Designing a minibinder for Paenibacillus YaaA

A methionine projects from a helix of the target, the S4 domain-containing protein YaaA from Paenibacillus. The site around it includes glycine, alanine and leucine on the same helix, with polar and acidic loops nearby.

Target sequence: MSSVNPPEDNRKDEQALKPISIQTEYIKLDQFLKLADCVSTGGMAKALLQEGQVRVNGEPEERRGRKLYPGDTVEVEDNGSFEVTAGA

Starting binder, 69 residues: SELARRREDRRLRREIDRLLVELRRLAEAGSRESGEEFRAFVAQYRRSNNYRQLLKIVRALIRMFRRAQ

The two are predicted to dock like this:
């Protein structure tokens, strides 16, 4: 784990990206929010998306079916920031 | 500090509890799926201590249920 190896700008806020590996070409945003343990159901994911709580690559996203590929980032207000990564 | 954190957590839990009364009423008036979402939220609330996120989720569910009626 490299959690003790801070970024070059040494920003120590709680918004460090957490990598989330996927084994497929892409993952839909609502499934990603469940995989990242932000919500427990698709309905909760839909609700948060409709409230503007989620950004993909810095832009607000409301579509639960938005495709996410390795390298994409997801920010969830009051929860965390995540990076989609490719599995081995 | 721990005292400030405990006070904030208590305030957040009270607000969530208040909103749960409303969420339940909306779920009972709505679809079977709304009932399942209500129970799922309660289950998540029992095992999570991220009360700020839970508050956002319960508020979002209430708005969603109101639109569906």
């Amino acid at each position: 784990m490299s959690s003790v190896n801070p970024p070059e700008d040494n920003r120590k806020d709680e918004q460090a990206l957490k990598p989330i590996s996927i084994q497929t070409e892409y993952i839909k945003l609502d499934q990603f929010l469940k995989l990242a343990d932000c919500v427990s159901t698709g309905g909760m994911a839909k609700a948060l998306l409709q409230e503007g709580q989620v950004r993909v690559n810095g832009e607000p996203e409301e579509r639960r079916g938005r495709k996410l590929y390795p390298g994409d980032t997801v920010e969830v207000e009051d929860n965390g920031s995540f990076e989609v990564t490719a599995g081995a | 500090s721990e005292l400030a954190r405990r006070r904030e957590d208590r305030r957040l839990r009270r607000e969530i509890d208040r909103l749960l009364v409303e969420l339940r009423r909306l779920a009972e008036a709505g679809s079977r799926e709304s009932g399942e979402e209500f129970r799922a939220f309660v289950a998540q609330y029992r095992r999570s201590n991220n009360y700020r996120q839970l508050l956002k989720i319960v508020r979002a569910l209430i708005r969603m249920f109101r639109r569906a009626q």

The binder faces the target's Met44 and its neighbours with helices 2 and 3. Every structure and binding outcome here is computed, not measured. Each candidate is made from, and compared with, the best design so far, called the parent. Replacements always refer to the binder.

1. How does a candidate with E37R and A40Q compare with the parent? Prediction: It probably binds far worse. In binder helix 2, Glu37 hydrogen-bonds to target Thr41 and lies against Gly43, while the binder's Ala40 grazes target Ser40, Thr41 and Met44. The candidate cannot be placed reliably on the target. Reversed charge or added bulk could be responsible.

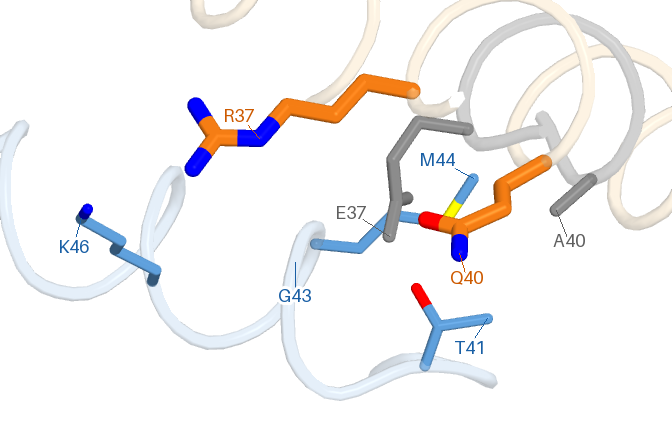
E37R and A40Q near target Thr41, Gly43 and Met44, with old side chains gray, new ones orange and target residues blue. In every panel, a dashed line is a polar contact in that particular model; the text goes by what most predictions agree on, which may be fewer bonds.

2. Suppose Q53V is present: does the binder become poorer? Prediction: No, it is about as good as before. Position 53 in binder helix 3 touches target Asn79 as either glutamine or valine, so the amide group seems dispensable. The parent stays.

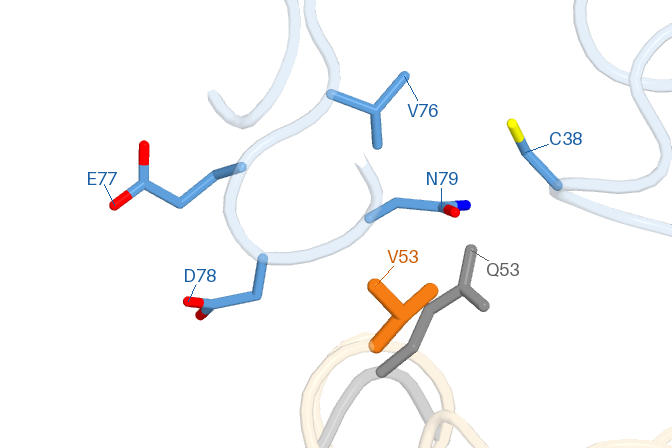
Q53V beside target Cys38, Val76, Asp78 and Asn79.

3. In what direction, if any, do E37R and A60L move binding? Prediction: Sharply downward. Binder Ala60 sits against target Ala47 and Glu51, where leucine may not fit, and Arg37 again replaces the binder's hydrogen-bond partner for target Thr41. No dependable complex emerges. Arginine is the common suspect here and in candidate 1, but neither tests it alone.

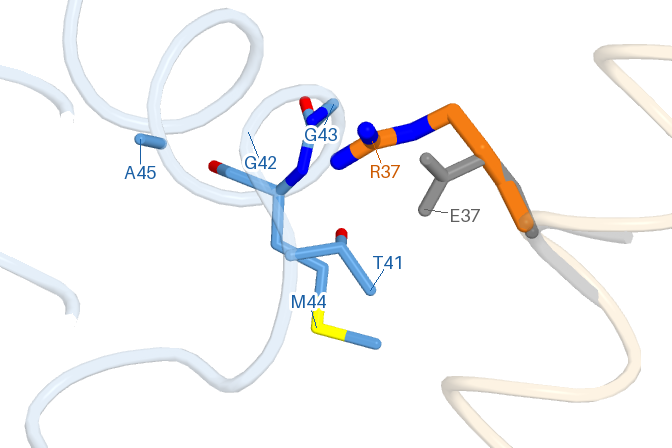
E37R, laid onto the parent's pose, near target Thr41, Gly43 and Met44.

4. Q44M: keep or toss? Prediction: Keep; binding improves. Binder Gln44 hydrogen-bonds to the side chain and backbone of target Ser40. Methionine gives up those bonds and settles against target Val39 and Met44. Burying these nonpolar groups probably pays more than hydrogen bonds that water can also supply. This candidate becomes the parent.

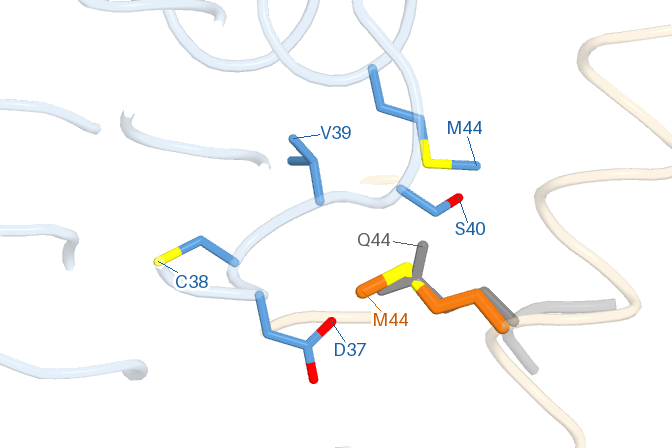
Q44M with target Val39, Ser40 and Met44.

5. Is the candidate with E37S and F41N going to bind worse? Prediction: Yes, far worse. In the parent, binder Phe41 covers target Met44 and binder Glu37 reaches target Thr41. With both replaced, the binding arrangement becomes uncertain. Asparagine is a poor substitute for a ring against methionine, and serine is short and uncharged, so either could contribute.

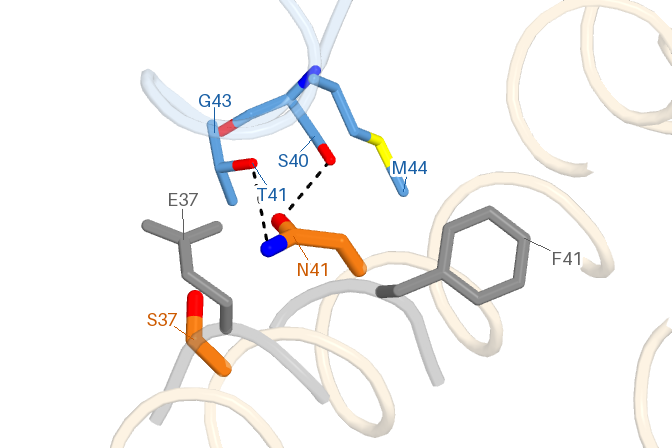
F41N and E37S near target Thr41, Gly43 and Met44.

6. How do E37D and R63H together affect binding? Prediction: The candidate probably outperforms the parent. The shorter binder Asp37 keeps the hydrogen bond to target Thr41, and binder His63 trades a salt bridge with target Glu51 for a hydrogen bond. Binder Met64 now also reaches target Gly43. Shorter side chains may allow a closer fit, though the credit cannot be divided here. Both carry forward.

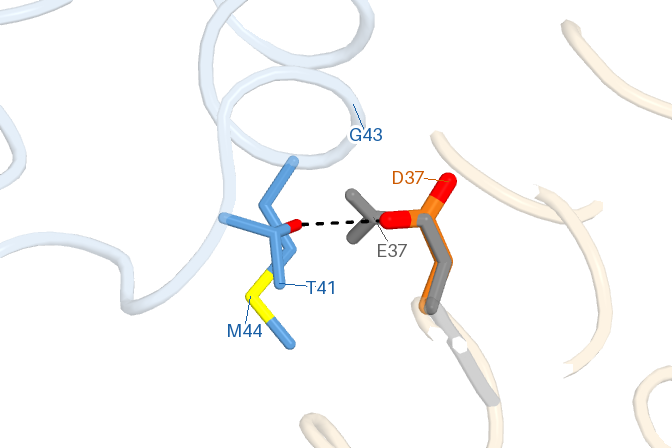
E37D, with the old binder laid onto the new pose, beside target Thr41, Gly43 and Met44.

7. With L61I present, is this a poorer binder? Prediction: Yes, a poorer one. Leu61 in binder helix 3 touches target Met44 and Ala47. Isoleucine keeps only the first contact, and binder Ile57 loses its own contact with target Met44. Since the side chains are isomers, branching closer to the backbone is the likely problem.

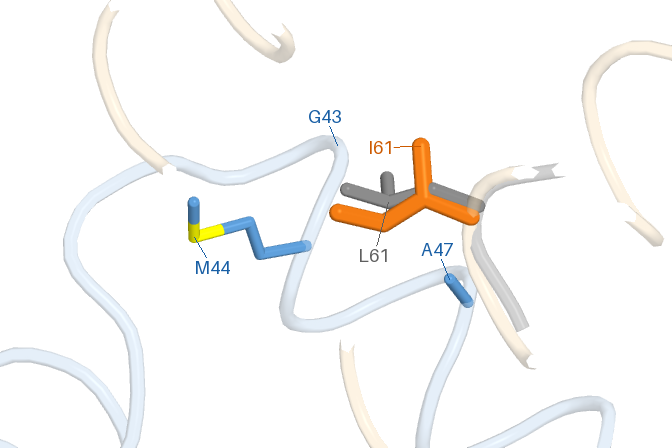
L61I facing target Gly43, Met44 and Ala47.

8. Which way, if at all, do D9Y and I57K shift binding? Prediction: Steeply downward. Binder Ile57 rests on target Met44 and Leu48, whereas Asp9 in binder helix 1 has no lasting contact. The candidate finds no convincing placement. A charge pushed into a hydrophobic patch is the likelier cause, although the replacements are not separated.

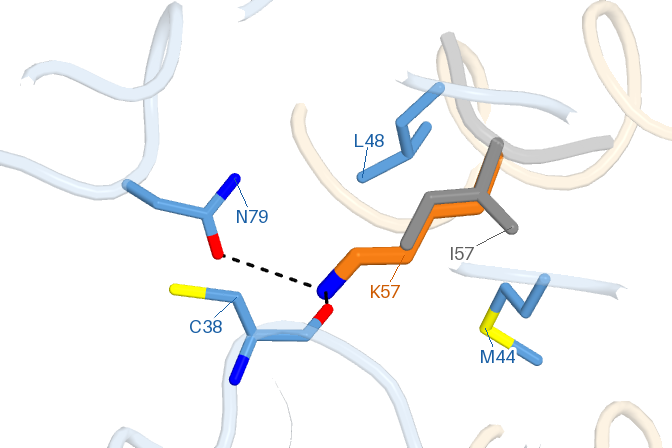
I57K among target Cys38, Met44, Leu48 and Asn79.

9. R5Y with H63Y: keep or toss? Prediction: Toss; binding worsens greatly. Binder Tyr63 only brushes target Glu51, losing the histidine's hydrogen bond. Binder Phe41 also parts from target Met44, and binder Ala60 from target Leu48, suggesting a wider disturbance. A new contact between binder Tyr5 and target Arg11 does not appear to compensate.

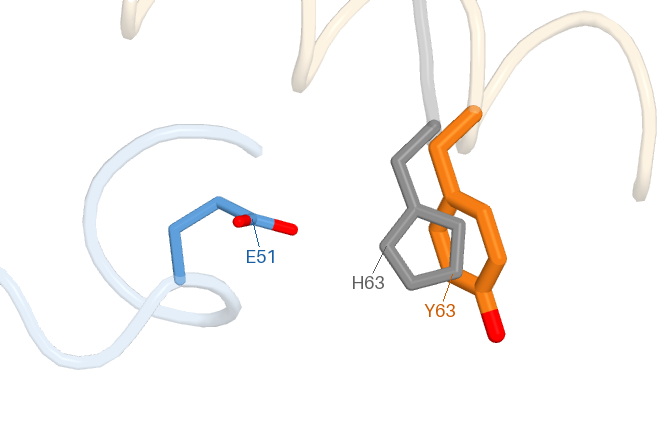
H63Y beside target Glu51.

10. Will the L61Y candidate bind worse? Prediction: Yes, much worse. Binder Tyr61 touches target Gly43 and Ala47 but gives up the leucine's contact with target Met44. Binder Asp37 and Met64 both lose touch with target Gly43. The large ring plausibly props the helices apart where a glycine otherwise lets them approach closely.

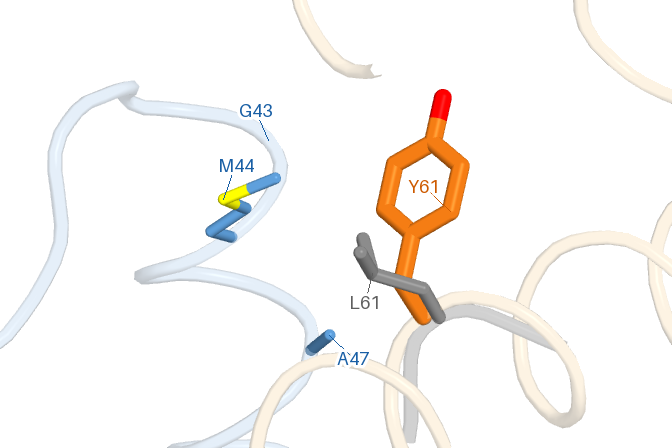
L61Y facing target Gly43, Met44 and Ala47.

11. How does E36D fare against the parent? Prediction: It probably matches the parent. Neither glutamate nor aspartate at binder position 36 makes a persistent target contact, so shortening this side chain while keeping its charge seems to matter little. The replacement is not carried forward.

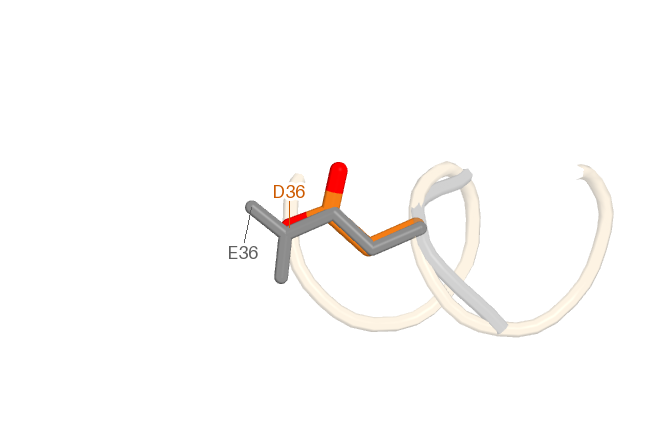
E36D, with no target residue near enough to draw.

12. Suppose D37E and N49T are present: does binding suffer? Prediction: Yes, the binder is poorer. Binder Glu37 keeps the bond to target Thr41 and adds one to the backbone of target Met44, but binder Met64 leaves target Gly43. Binder loop position 49 has no steady contact either way. The result fits a preference for the shorter acid, though N49T could affect the loop.

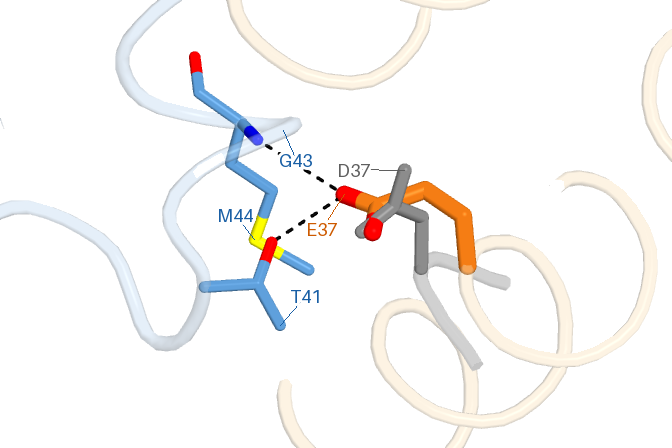
D37E beside target Thr41, Gly43 and Met44.

13. In what direction, if any, do D9E and L61K take binding? Prediction: Far downward. Binder Asp9 lies outside the interface and changes conservatively, while lysine brings a charge to where binder Leu61 meets target Met44 and Ala47. No trustworthy bound arrangement results, most plausibly because that charge is costly to bury.

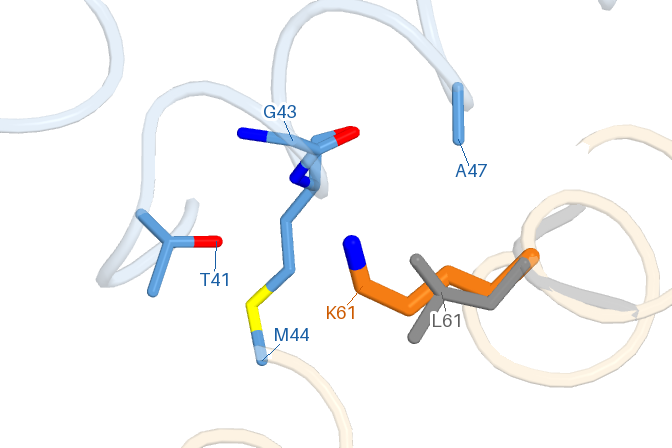
L61K, laid onto the parent's pose, near target Gly43, Met44 and Ala47.

14. D37I: keep or toss? Prediction: Toss; binding worsens. Binder Ile37 still touches target Gly43, but its hydrocarbon side chain cannot hydrogen-bond to target Thr41. Binder Met64 also slips off target Gly43. This single replacement suggests that the aspartate contributes through its polar group as well as its size.

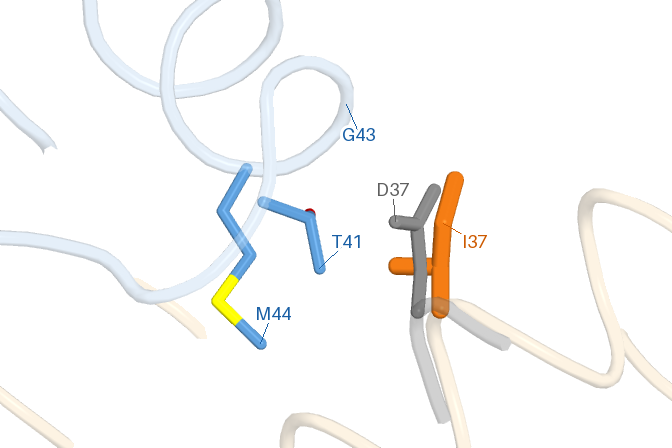
D37I beside target Thr41, Gly43 and Met44.

15. Is the candidate with Q53F and K56A going to bind worse? Prediction: No, better. In the parent, binder Gln53 touches target Asp78 and Asn79. Phenylalanine keeps these and reaches the target's hydrophobic Cys38, Leu48 and Val76. Binder Ala56 gives up the lysine's salt bridges to target Glu77 and Asp78, and binder Ile57 leaves target Met44. Burying the ring may outweigh those losses, though neither replacement is tested alone. Both enter the parent.

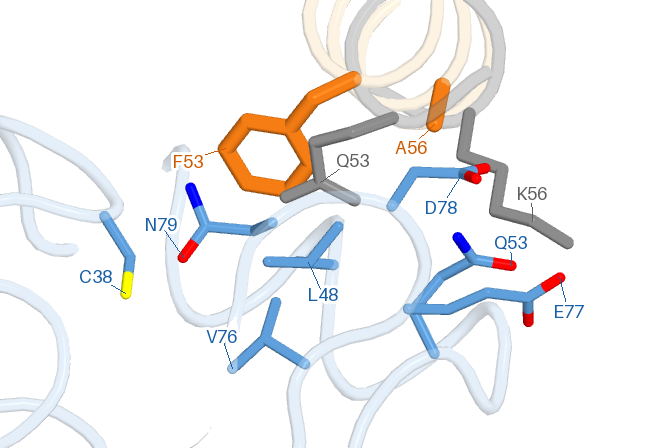
Q53F and K56A with target Cys38, Leu48, Val76, Glu77 and Asp78.

16. How does the pair L61A and M64L compare with the parent? Prediction: It probably underperforms. Binder Ala61 still touches target Met44 but misses Ala47, and binder Leu64 keeps target Lys46 and Ala47 but misses Gly43. The Met44 side chains of the two proteins separate, although binder Asp37 gains contact with target Met44. Thinner coverage of the target helix may explain the decline.

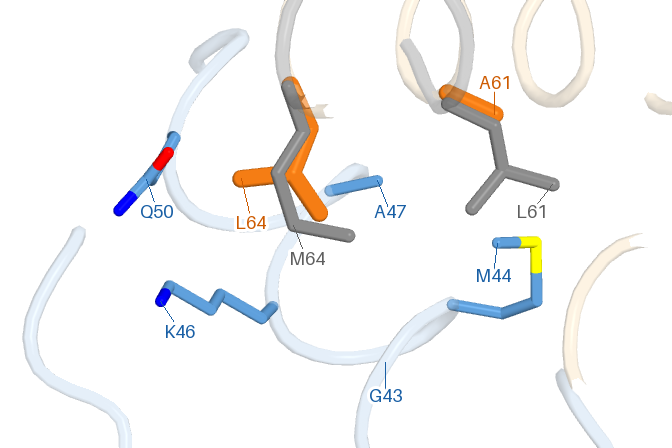
M64L and L61A along target Gly43, Met44, Lys46 and Ala47.

17. With A56I in place, does the binder become poorer? Prediction: No, it stays about as good. Binder Ala56 hardly reaches target Gln53, whereas isoleucine lies against target Gln53, Glu77 and Asp78. The added contact brings no clear benefit, perhaps because a nonpolar group gains little from such polar neighbours. The parent keeps alanine.

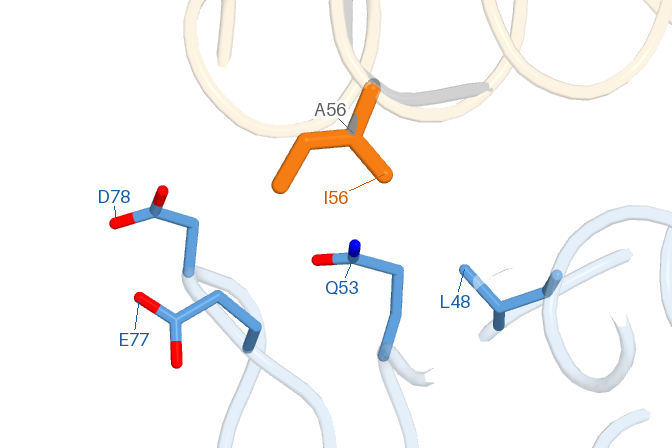
A56I near target Gln53, Glu77 and Asp78.

18. Which way, if at all, do D37W and A40K move binding? Prediction: Strongly downward. Binder Asp37 and Ala40 are compact residues close to target Thr41. Tryptophan removes the acid that bonds to it, and lysine adds length and charge nearby. The candidate has no reliable placement, which is consistent with crowding by either replacement.

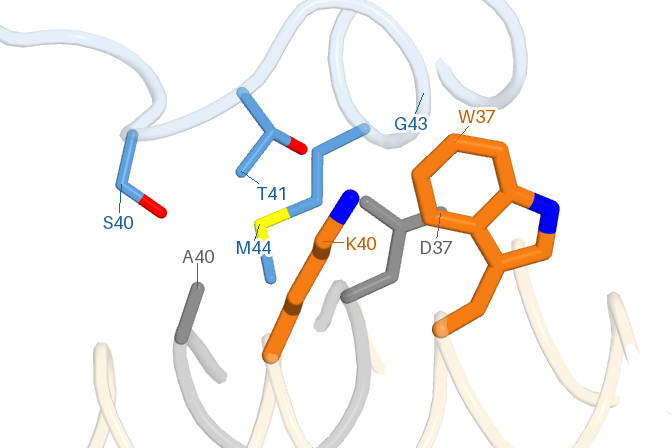
D37W and A40K near target Ser40, Thr41, Gly43 and Met44.

The best design overall is candidate 15, which carries E37D, Q44M, Q53F, K56A and R63H and is predicted to bind far better than the starting binder.

Final sequence: SELARRREDRRLRREIDRLLVELRRLAEAGSRESGEDFRAFVAMYRRSNNYRFLLAIVRALIHMFRRAQ

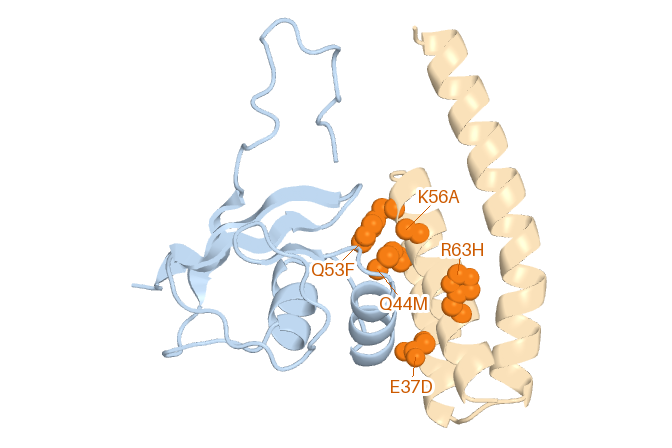
The final complex, with the target pale blue, the binder pale orange and side chains that differ from the start as orange spheres.

For this target, the predictions favor a closely fitted hydrophobic core. Binder Phe41, Met44 and Leu61 surround target Met44. Binder Ile57 covers target Leu48, binder Ala60 and Met64 flank target Ala47, and an aromatic ring at binder position 53 reaches target Cys38, Leu48 and Val76. Shape matters especially at binder position 61, where leucine is preferred even to isoleucine.

Around that core, the favored design offers a short acid, Asp37, to target Thr41, and His63 to target Glu51. Binder Arg47 forms a salt bridge with target Asp37, while binder Asn50 and Arg52 engage target Asp78. Binder positions 36 and 56 tolerate the changes tried.

The predictions argue against lysine at binder positions 57 and 61, tyrosine at 61 and 63, bulky or positive residues at 37 and 40, and loss of the ring at 41, although most of these warnings rest on paired replacements.